# Design review: a minibinder against a YolD-like protein

The starting design is a 72-residue minibinder, an N-terminal loop followed by three helices, set against a YolD-like protein from Virgibacillus. All structures and binding outcomes here are computed predictions rather than measurements.

Target sequence: MVQDRGNIKWSSMMLPEHAELLKTMWAEDKKEARPLLDEQEKERLNEVIGLYYKNQKIITVSVYHNDTISNYSGVIKKIDEINQKILLHNGEKYSICLMDIVDAR

Starting design: SPIIMNFRQLARKSEKYIPKVSPRNAREFRRILEMHRRLSRRAKSKRAKFIVERMAFMLLLRVVKQAQRENQ

Structure prediction before any mutation:
């Protein structure tokens, strides 16, 4: 059973498959020092991404994955808002999950 | 409309379509909303709140992707 970190008893509030995902996410969070973006930072990222997409300008995004931040530069050719991905093109095509973007300029 | 969405924004954008794709999607959508509501009320620390939001978002995104595959 996943123990509550803040007085929540996870096991009594969810299906077993959701409890297992939660256990995995707790363990991954300890291994991965993922930057936590507040809502103001997310709003800033939304503005930058939207502007650069509208203007078809080259953007650089910082992507957090497996304890590593990698930078990708290119023009945003597609934004899939429902699947939360962008298609970035710079000679090659990169499909980048929006939830993994921690900076954009 | 935001490009990077939080859980509530994704749920709001999805609610007109995803539950109507199939009874299974409707059940899963409701379960995720209820789980998010219950856990969010009880999460007190910043870390707990973040994990609840992230888990609920990932589960919802799975339902969104499944609904799109069923609709193709």

In the binder's loop, Ile3 and Ile4 lie on a hydrophobic patch formed by target Leu45, Ile49, Ile79 and Leu98, while the backbone hydrogen-bonds to target Asn46 and Gln84. Helix 1 offers Lys13 to target Glu81, and helix 2 follows the target from Ile8 to His18. Helix 3 covers a broad surface that includes target Leu21, Met25, Trp26, Arg34 and Met99. Each step edits the baseline, meaning the best design so far.

1. F57Q is, as I read the prediction, a large gain for binding. On helix 3, binder Phe57 lies against target Gln84 and Met99. Gln57 keeps the Met99 contact, while binder Leu10 now reaches Gln84 and binder Met58 leaves Met99. The site is partly polar, so a flexible amide may suit it better than a bulky ring. F57Q is carried forward.

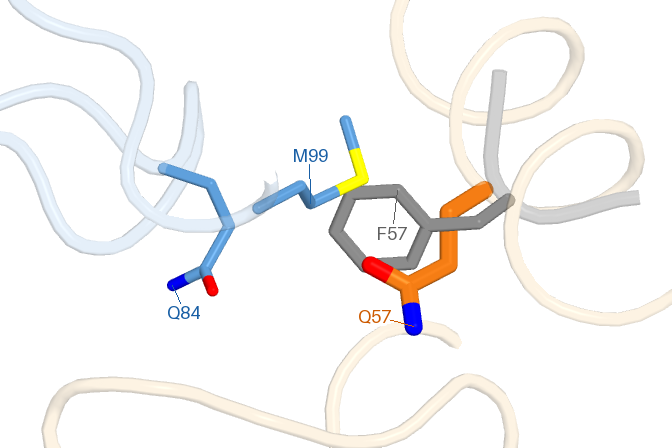
F57Q beside target Gln84 and Met99, with the old side chain in gray, the new one in orange and target residues in blue. In every panel, a dashed line is a polar contact in that particular model; a bond that most other predictions lack is treated as absent in the text.

2. Predicted binding strength for the R42K and F50W variant seems about level with the baseline. On helix 2, binder Lys42 touches target Met13 as the arginine does. On helix 3, Trp50 keeps the phenylalanine's contacts with target Arg34 and Leu36 and adds Met99, and binder Arg54 no longer sits near the like charge of Arg34. Both edits conserve side-chain character, which may be why little changes. Neither is kept.

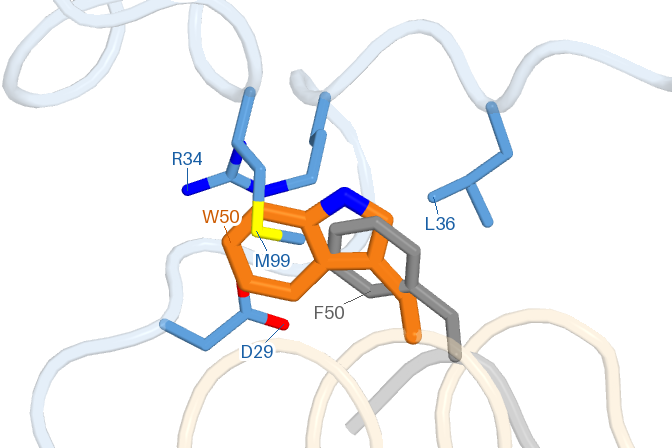
F50W with target Asp29, Arg34, Leu36 and Met99.

3. Relative to the baseline, M58S sharply lowers predicted affinity for the target. Binder Met58, on helix 3, rests on target Leu21 and Met25, whereas the short, polar serine makes no lasting contact. The binder shifts, its Arg47 losing a salt bridge and a hydrogen bond to target Asp29, and its Ala48 leaving target Trp26. In this sequence context, the methionine seems to help seat the helix. The baseline stands.

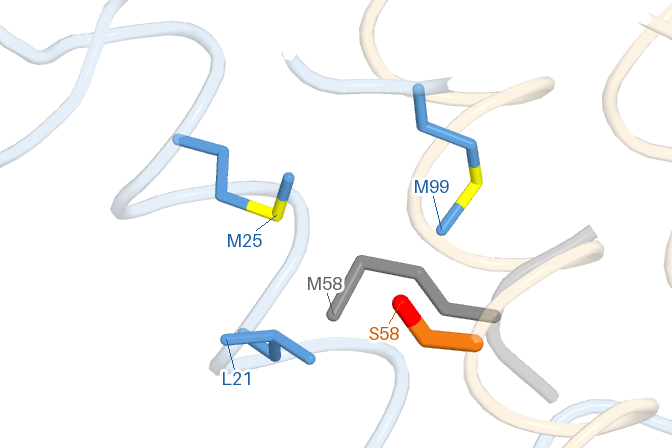
M58S with target Leu21, Met25 and Met99.

4. By the model's reckoning, the M5F variant is a much weaker binder than the baseline. In the binder's loop, Phe5 touches target Glu81 and Gln84 just as Met5 does, and the backbone hydrogen bond to Gln84 survives. A ring is less adaptable than a methionine chain, but the contacts do not explain the loss. Met5 stays.

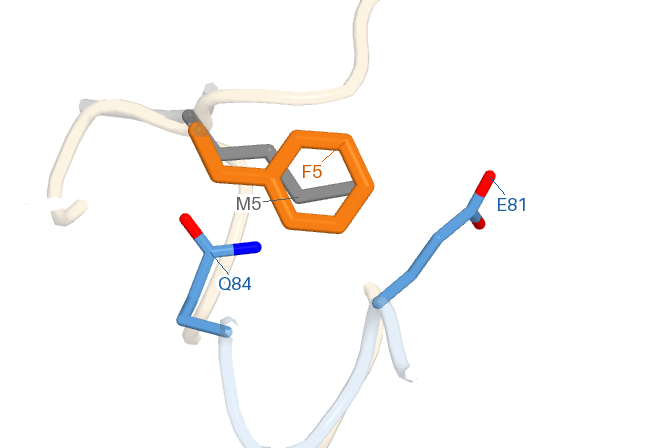
M5F with target Glu81 and Gln84.

5. The binder carrying F50W alone is predicted to roughly match the baseline in binding the target. Either ring at this helix 3 position lies against target Arg34 and Leu36. As in step 2, binder Arg54 is no longer close to target Arg34, with no evident benefit. The site appears to accept both aromatics without rewarding the larger, and Phe50 stays.

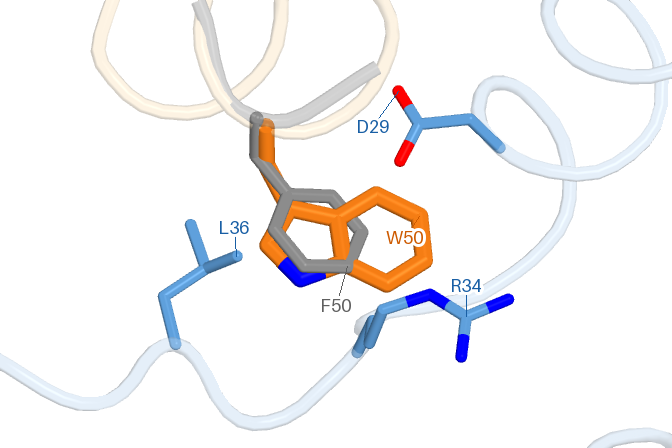
F50W with target Asp29, Arg34 and Leu36.

6. Applied together to the baseline, R54M, Q57F and V64A strongly disfavor predicted binding. All lie on helix 3. In the baseline, binder Arg54 touches target Met25 and forms a salt bridge with Asp100, binder Gln57 meets target Met99, and binder Val64 meets target Ile82. The variant cannot be placed reliably, so its contacts are unknown. Undoing step 1 plausibly contributes, but that cannot be separated from removing a charge and shortening a hydrophobic side chain. All are dropped.

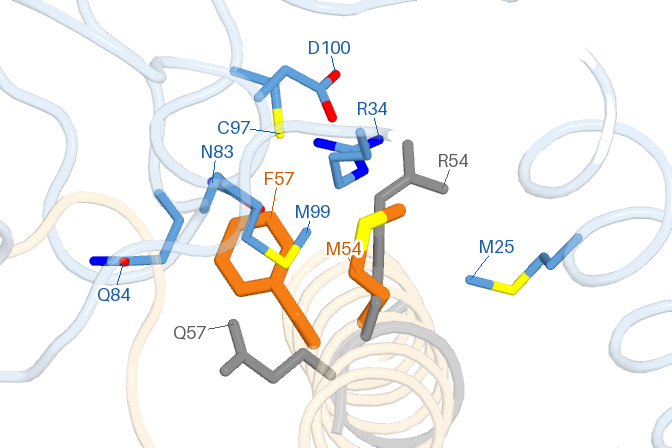
R54M and Q57F laid onto the earlier design's pose, with target Met25, Arg34, Gln84, Met99 and Asp100 among the residues drawn.

7. I read I4F as a predicted loss for binding. Binder Ile4, in the loop, sits against target Leu45, Asn46 and Leu98, with a backbone hydrogen bond to Asn46. Phe4 keeps all of this and adds target Ile49. Binder Ile3 also gains contact with Asn46, while binder Lys13 stops resting on target Glu81. The added contacts do not help, perhaps because the patch fits a branched aliphatic chain better than a ring. Ile4 stays.

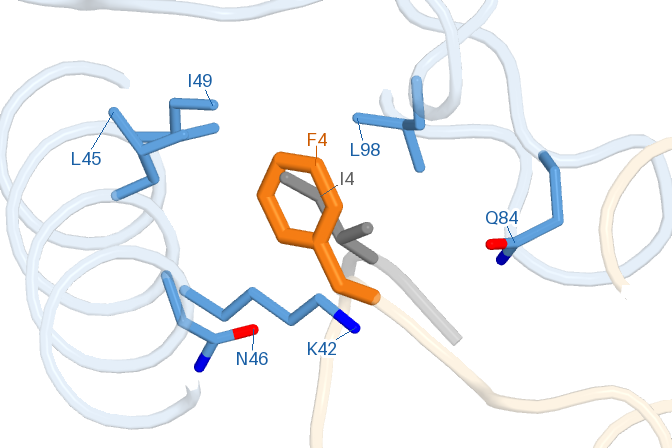
I4F with target Lys42, Leu45, Asn46, Ile49, Gln84 and Leu98.

8. Computed binding strength for the A48E, M58S and L61K variant seems higher than for the baseline. On helix 3, binder Glu48 and Lys61 keep their predecessors' partners, target Trp26 and Asn83 respectively, while binder Ser58 only grazes target Leu21 and Met25. The salt bridges rearrange: binder Arg54 trades target Asp100 for Glu28 and Asp29, and binder Arg47 loses its bridge to Asp29. Since M58S alone is a large loss, one or both of the accompanying edits apparently compensate for it. All three are carried forward.

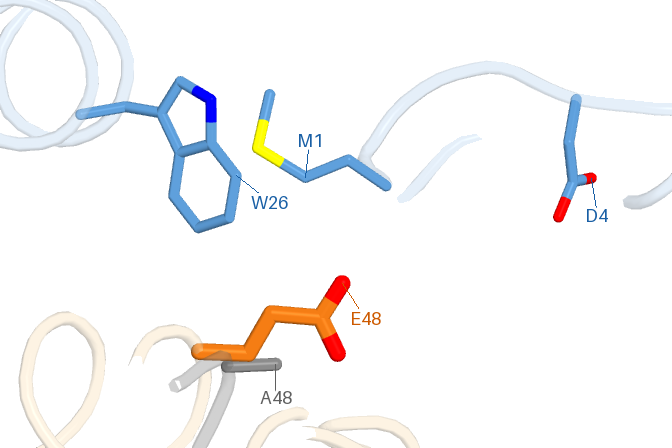
A48E with target Met1, Asp4 and Trp26.

9. Against the baseline, I3A, R47H and R54H greatly lower expected affinity. Before the edits, binder Ile3 nestles among target Ile49, Ile79 and Leu98. On helix 3, Arg47 hydrogen-bonds to the backbone of target Asp29, and binder Arg54 pairs with target Glu28 and Asp29. The variant has no dependable bound arrangement. Alanine offers less hydrophobic surface, and histidine is shorter than arginine and mostly neutral, so either region could be responsible. None is kept.

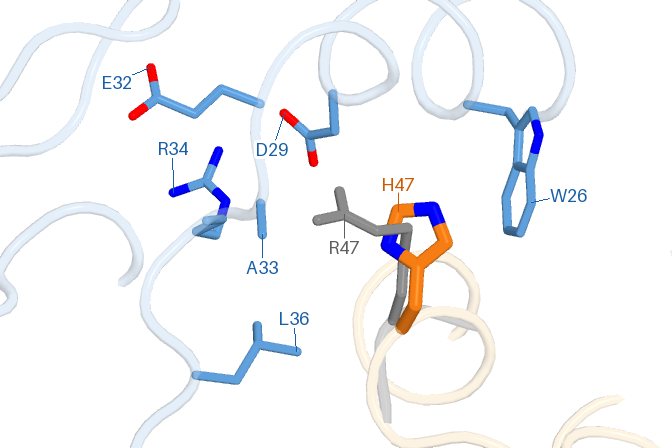
R47H laid onto the earlier design's pose, with target Trp26, Asp29, Glu32, Ala33, Arg34 and Leu36.

10. The Q57R variant is modelled as a weaker binder than the baseline. Binder Gln57 here only brushes target Gln84 and Met99, and arginine lies more fully against Met99. Target Asp29 switches its salt bridge from binder Arg54 to Arg47, and binder Lys13 no longer rests on target Glu81. Taken with step 1, this suggests that the site prefers a modest, neutral polar side chain to a larger aromatic or charged one. Gln57 stays.

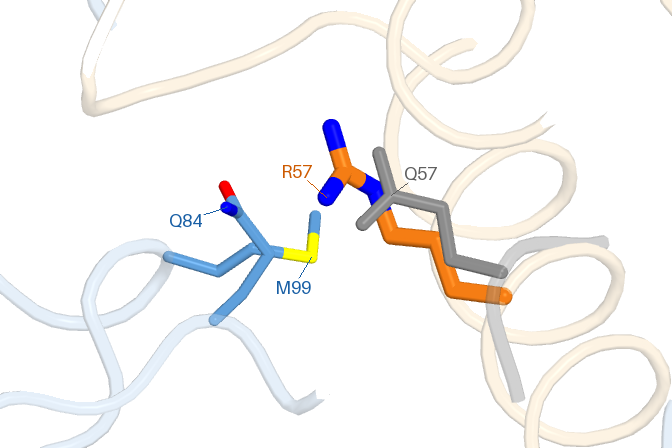
Q57R with target Gln84 and Met99.

11. Carrying E34R, the binder is expected to bind the target about as well as the baseline does. Neither Glu34 nor Arg34 on the binder's helix 2 makes a persistent contact with the target, which probably explains why even a charge reversal matters so little. The edit is not adopted.

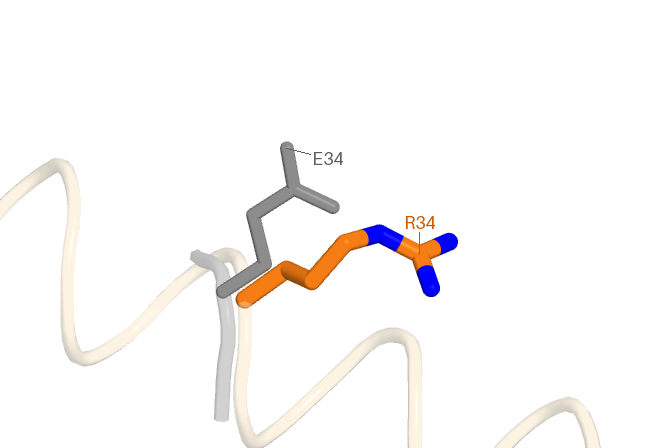
E34R, with no target residue close enough to be drawn.

12. Applied to the baseline, K13L and F29Y favor predicted binding. On helix 1, binder Leu13 gives up the lysine's salt bridge to target Glu81 but lies against both Glu81 and Ile82. Position 29, on helix 2, has no regular target partner before or after. The pose shifts: binder Asn6 gains a hydrogen bond to target Glu39 and binder Ile4 reaches target Lys42, while binder Ile3 loses its backbone bond to target Asn46. Hydrophobic contact with Ile82 is a plausible cause, though an indirect effect of F29Y cannot be excluded. Both are carried forward.

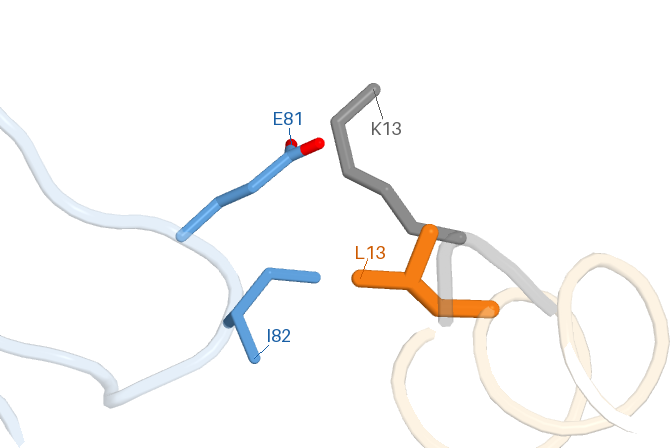
K13L with target Glu81 and Ile82.

13. To my eye, I3G, Q57A and L60R amount to a large predicted loss for binding. Binder Gly3 makes backbone hydrogen bonds to target Glu81 and Gln84 but has no side chain for Ile49, Ile79 and Leu98. Binder Gln57 by now hydrogen-bonds to the backbone of target Ile82 and Asn83; alanine loses those bonds and only skims Met99. Further along helix 3, Arg60 keeps the leucine's contact with target Ile82 and adds a hydrogen bond to its backbone. The two truncations are the likelier causes, though neither is isolated. The baseline stands.

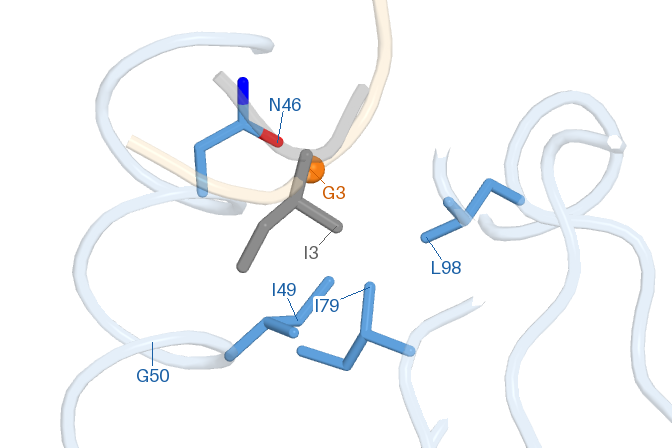
I3G with target Asn46, Ile49, Gly50, Ile79 and Leu98.

14. Modelled binding strength for the L10N, L39E and L59K variant seems far lower than for the baseline. Each helix loses a leucine. In the baseline, binder Leu39 lies on target Trp10 and Met13, binder Leu10 lightly touches target Gln84, and binder Leu59 grazes target Leu15 and His18. No trustworthy placement emerges for the variant. Polar replacements could disturb the interface or the binder's own fold, and this step cannot distinguish the two. The leucines stay.

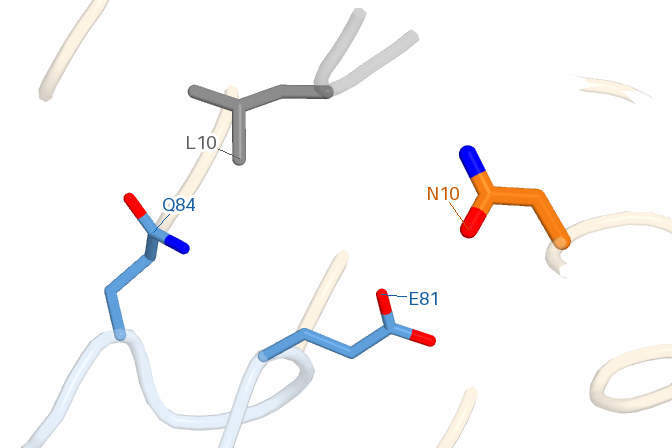
L10N laid onto the earlier design's pose, with target Glu81 and Gln84.

15. Compared with the baseline, I3V, N6Y and L60N lower computed affinity steeply. Binder Val3 still reaches target Ile49, Ile79 and Leu98, though its backbone bonds to Asn46 instead of Gln84. Also in the loop, Tyr6 leans on target Lys42, losing the asparagine's hydrogen bond to target Glu39. Binder Asn60 scarcely reaches target Ile82, and binder Tyr17 loses that contact too. Poorer cover of Ile82 and the missing Glu39 bond may both contribute. All three edits are dropped.

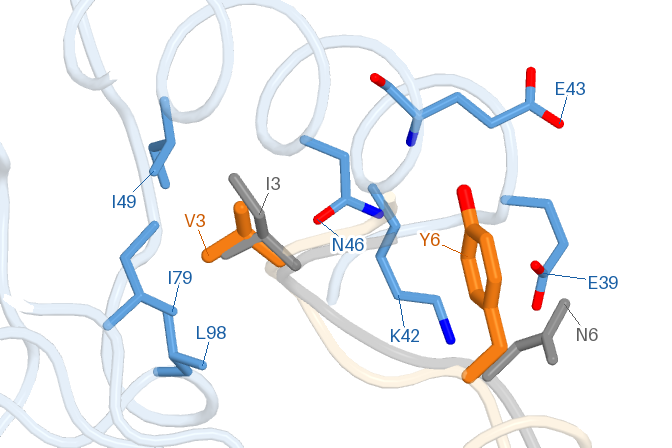
I3V and N6Y with target Glu39, Lys42, Glu43, Asn46, Ile49, Ile79 and Leu98.

16. By the model's reckoning, the L13F, E48A and F50V variant binds far more weakly than the baseline. Beforehand, binder Leu13 meets target Glu81 and Ile82, binder Glu48 meets target Ile8 and Trp10, and binder Phe50 spans target Met25, Arg34, Leu36 and Met99. The variant's position on the target is uncertain. Valine may be too small for a site that accepts phenylalanine and tryptophan, but the other edits could matter as much. None is kept.

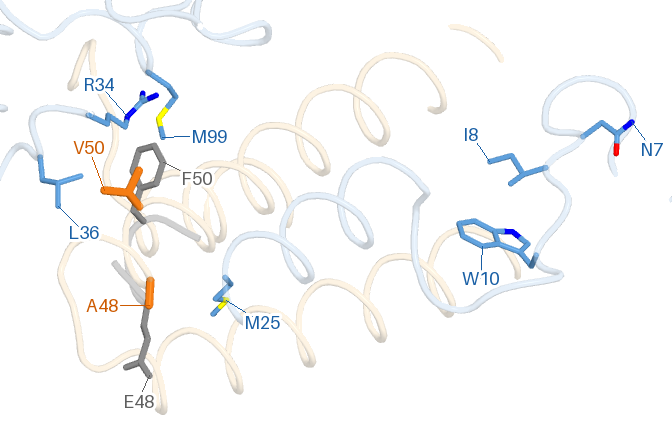
F50V and E48A with target Asn7, Ile8, Trp10, Met25, Arg34, Leu36 and Met99.

17. The binder with M35F roughly matches the baseline in predicted binding. On helix 2, Met35 touches target Ser12 and Met14, whereas the phenylalanine meets target Trp10 and Met13. Binder Glu48 and Ile51 both lose contact with Trp10, so the result looks like an even exchange. Met35 stays.

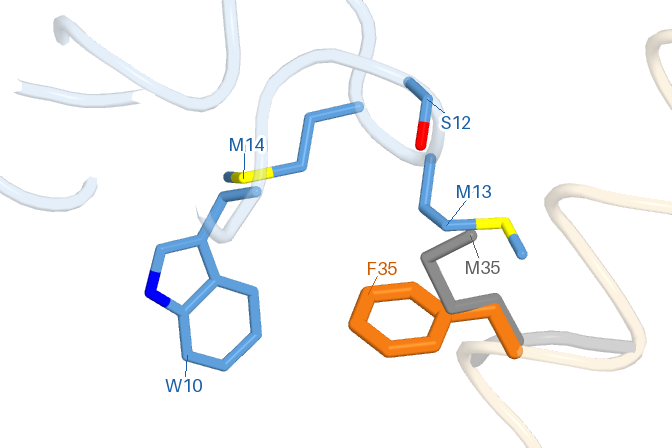
M35F with target Trp10, Ser12, Met13 and Met14.

18. Made on the baseline, M5G, L39M and L59R heavily disfavor binding in the prediction. Binder Gly5 loses the methionine's snug contact with target Glu81 and Gln84, along with the backbone bond to Gln84. Nearby, binder Ile3 leaves target Ile49, and binder Asn6 loses its bond to target Glu39. Binder Met39 preserves the contacts with target Trp10 and Met13, and binder Arg59 engages more than the leucine does, bonding to the backbone of target Met13. The lost contacts point toward a loosened loop, though M5G is not tested alone. The baseline stands.

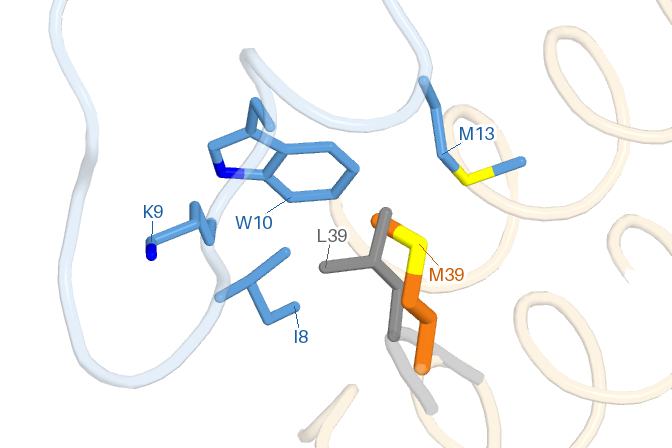
L39M with target Ile8, Lys9, Trp10 and Met13.

19. As I see it, L39A makes little difference to predicted binding. Binder Ala39 keeps the leucine's contact with target Met13 and exchanges Trp10 for Ile8. New hydrogen bonds join binder His36 to the backbone of target Met13, and binder Ser58 to target His18, perhaps making up for the smaller side chain. Bulk here seems dispensable, but the edit is not adopted.

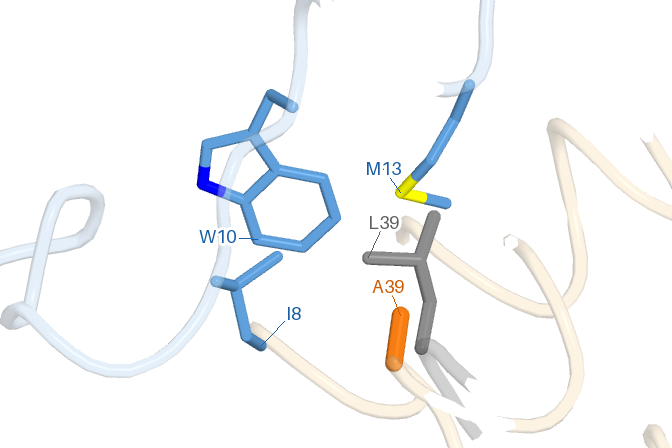
L39A with target Ile8, Trp10 and Met13.

The best design overall comes from step 12 and carries K13L, F29Y, A48E, F57Q, M58S and L61K. It is predicted to bind far better than the start, and its interface is modelled with confidence.

Final design: SPIIMNFRQLARLSEKYIPKVSPRNAREYRRILEMHRRLSRRAKSKREKFIVERMAQSLLKRVVKQAQRENQ

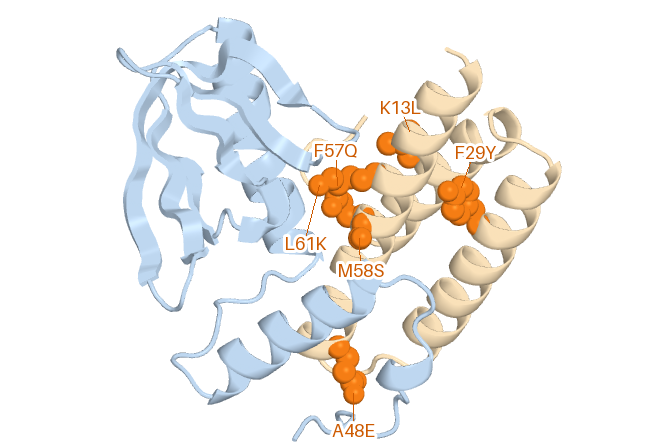
The whole final complex, with the target in pale blue, the binder in pale orange and the side chains that differ from the start as orange spheres.

Against this target, the predictions favor a binder loop that combines hydrophobic side chains with backbone hydrogen bonds to target Asn46 and Gln84. Binder Ile3 and Ile4 cover the patch around target Ile49 and Leu98, binder Met5 lies along target Glu81 and Gln84, and binder Asn6 bonds to target Glu39. Phenylalanine at position 4 or 5 is disfavored on its own. Every variant that shrinks position 3 or 5 also fares much worse, though always alongside other edits.

On helix 3, the clearest predicted preference is for glutamine at 57, over phenylalanine or arginine, within reach of the backbone of target Ile82 and Asn83. The favored designs also keep an aromatic ring at 50 and arginines at 47 and 54, with at least one pairing with target Asp29. Serine at 58 is best avoided by itself and is favored only together with binder Glu48 and Lys61.

Elsewhere, the predictions favor hydrophobic cover for target Ile82, supplied by binder Leu13, Tyr17, Leu60 and Val64, although that evidence comes from combined edits. Helix 2 is more forgiving, accepting arginine at 34, phenylalanine at 35 or alanine at 39 with little change. Making the binder's leucines at 10, 39 and 59 polar all at once is strongly disfavored.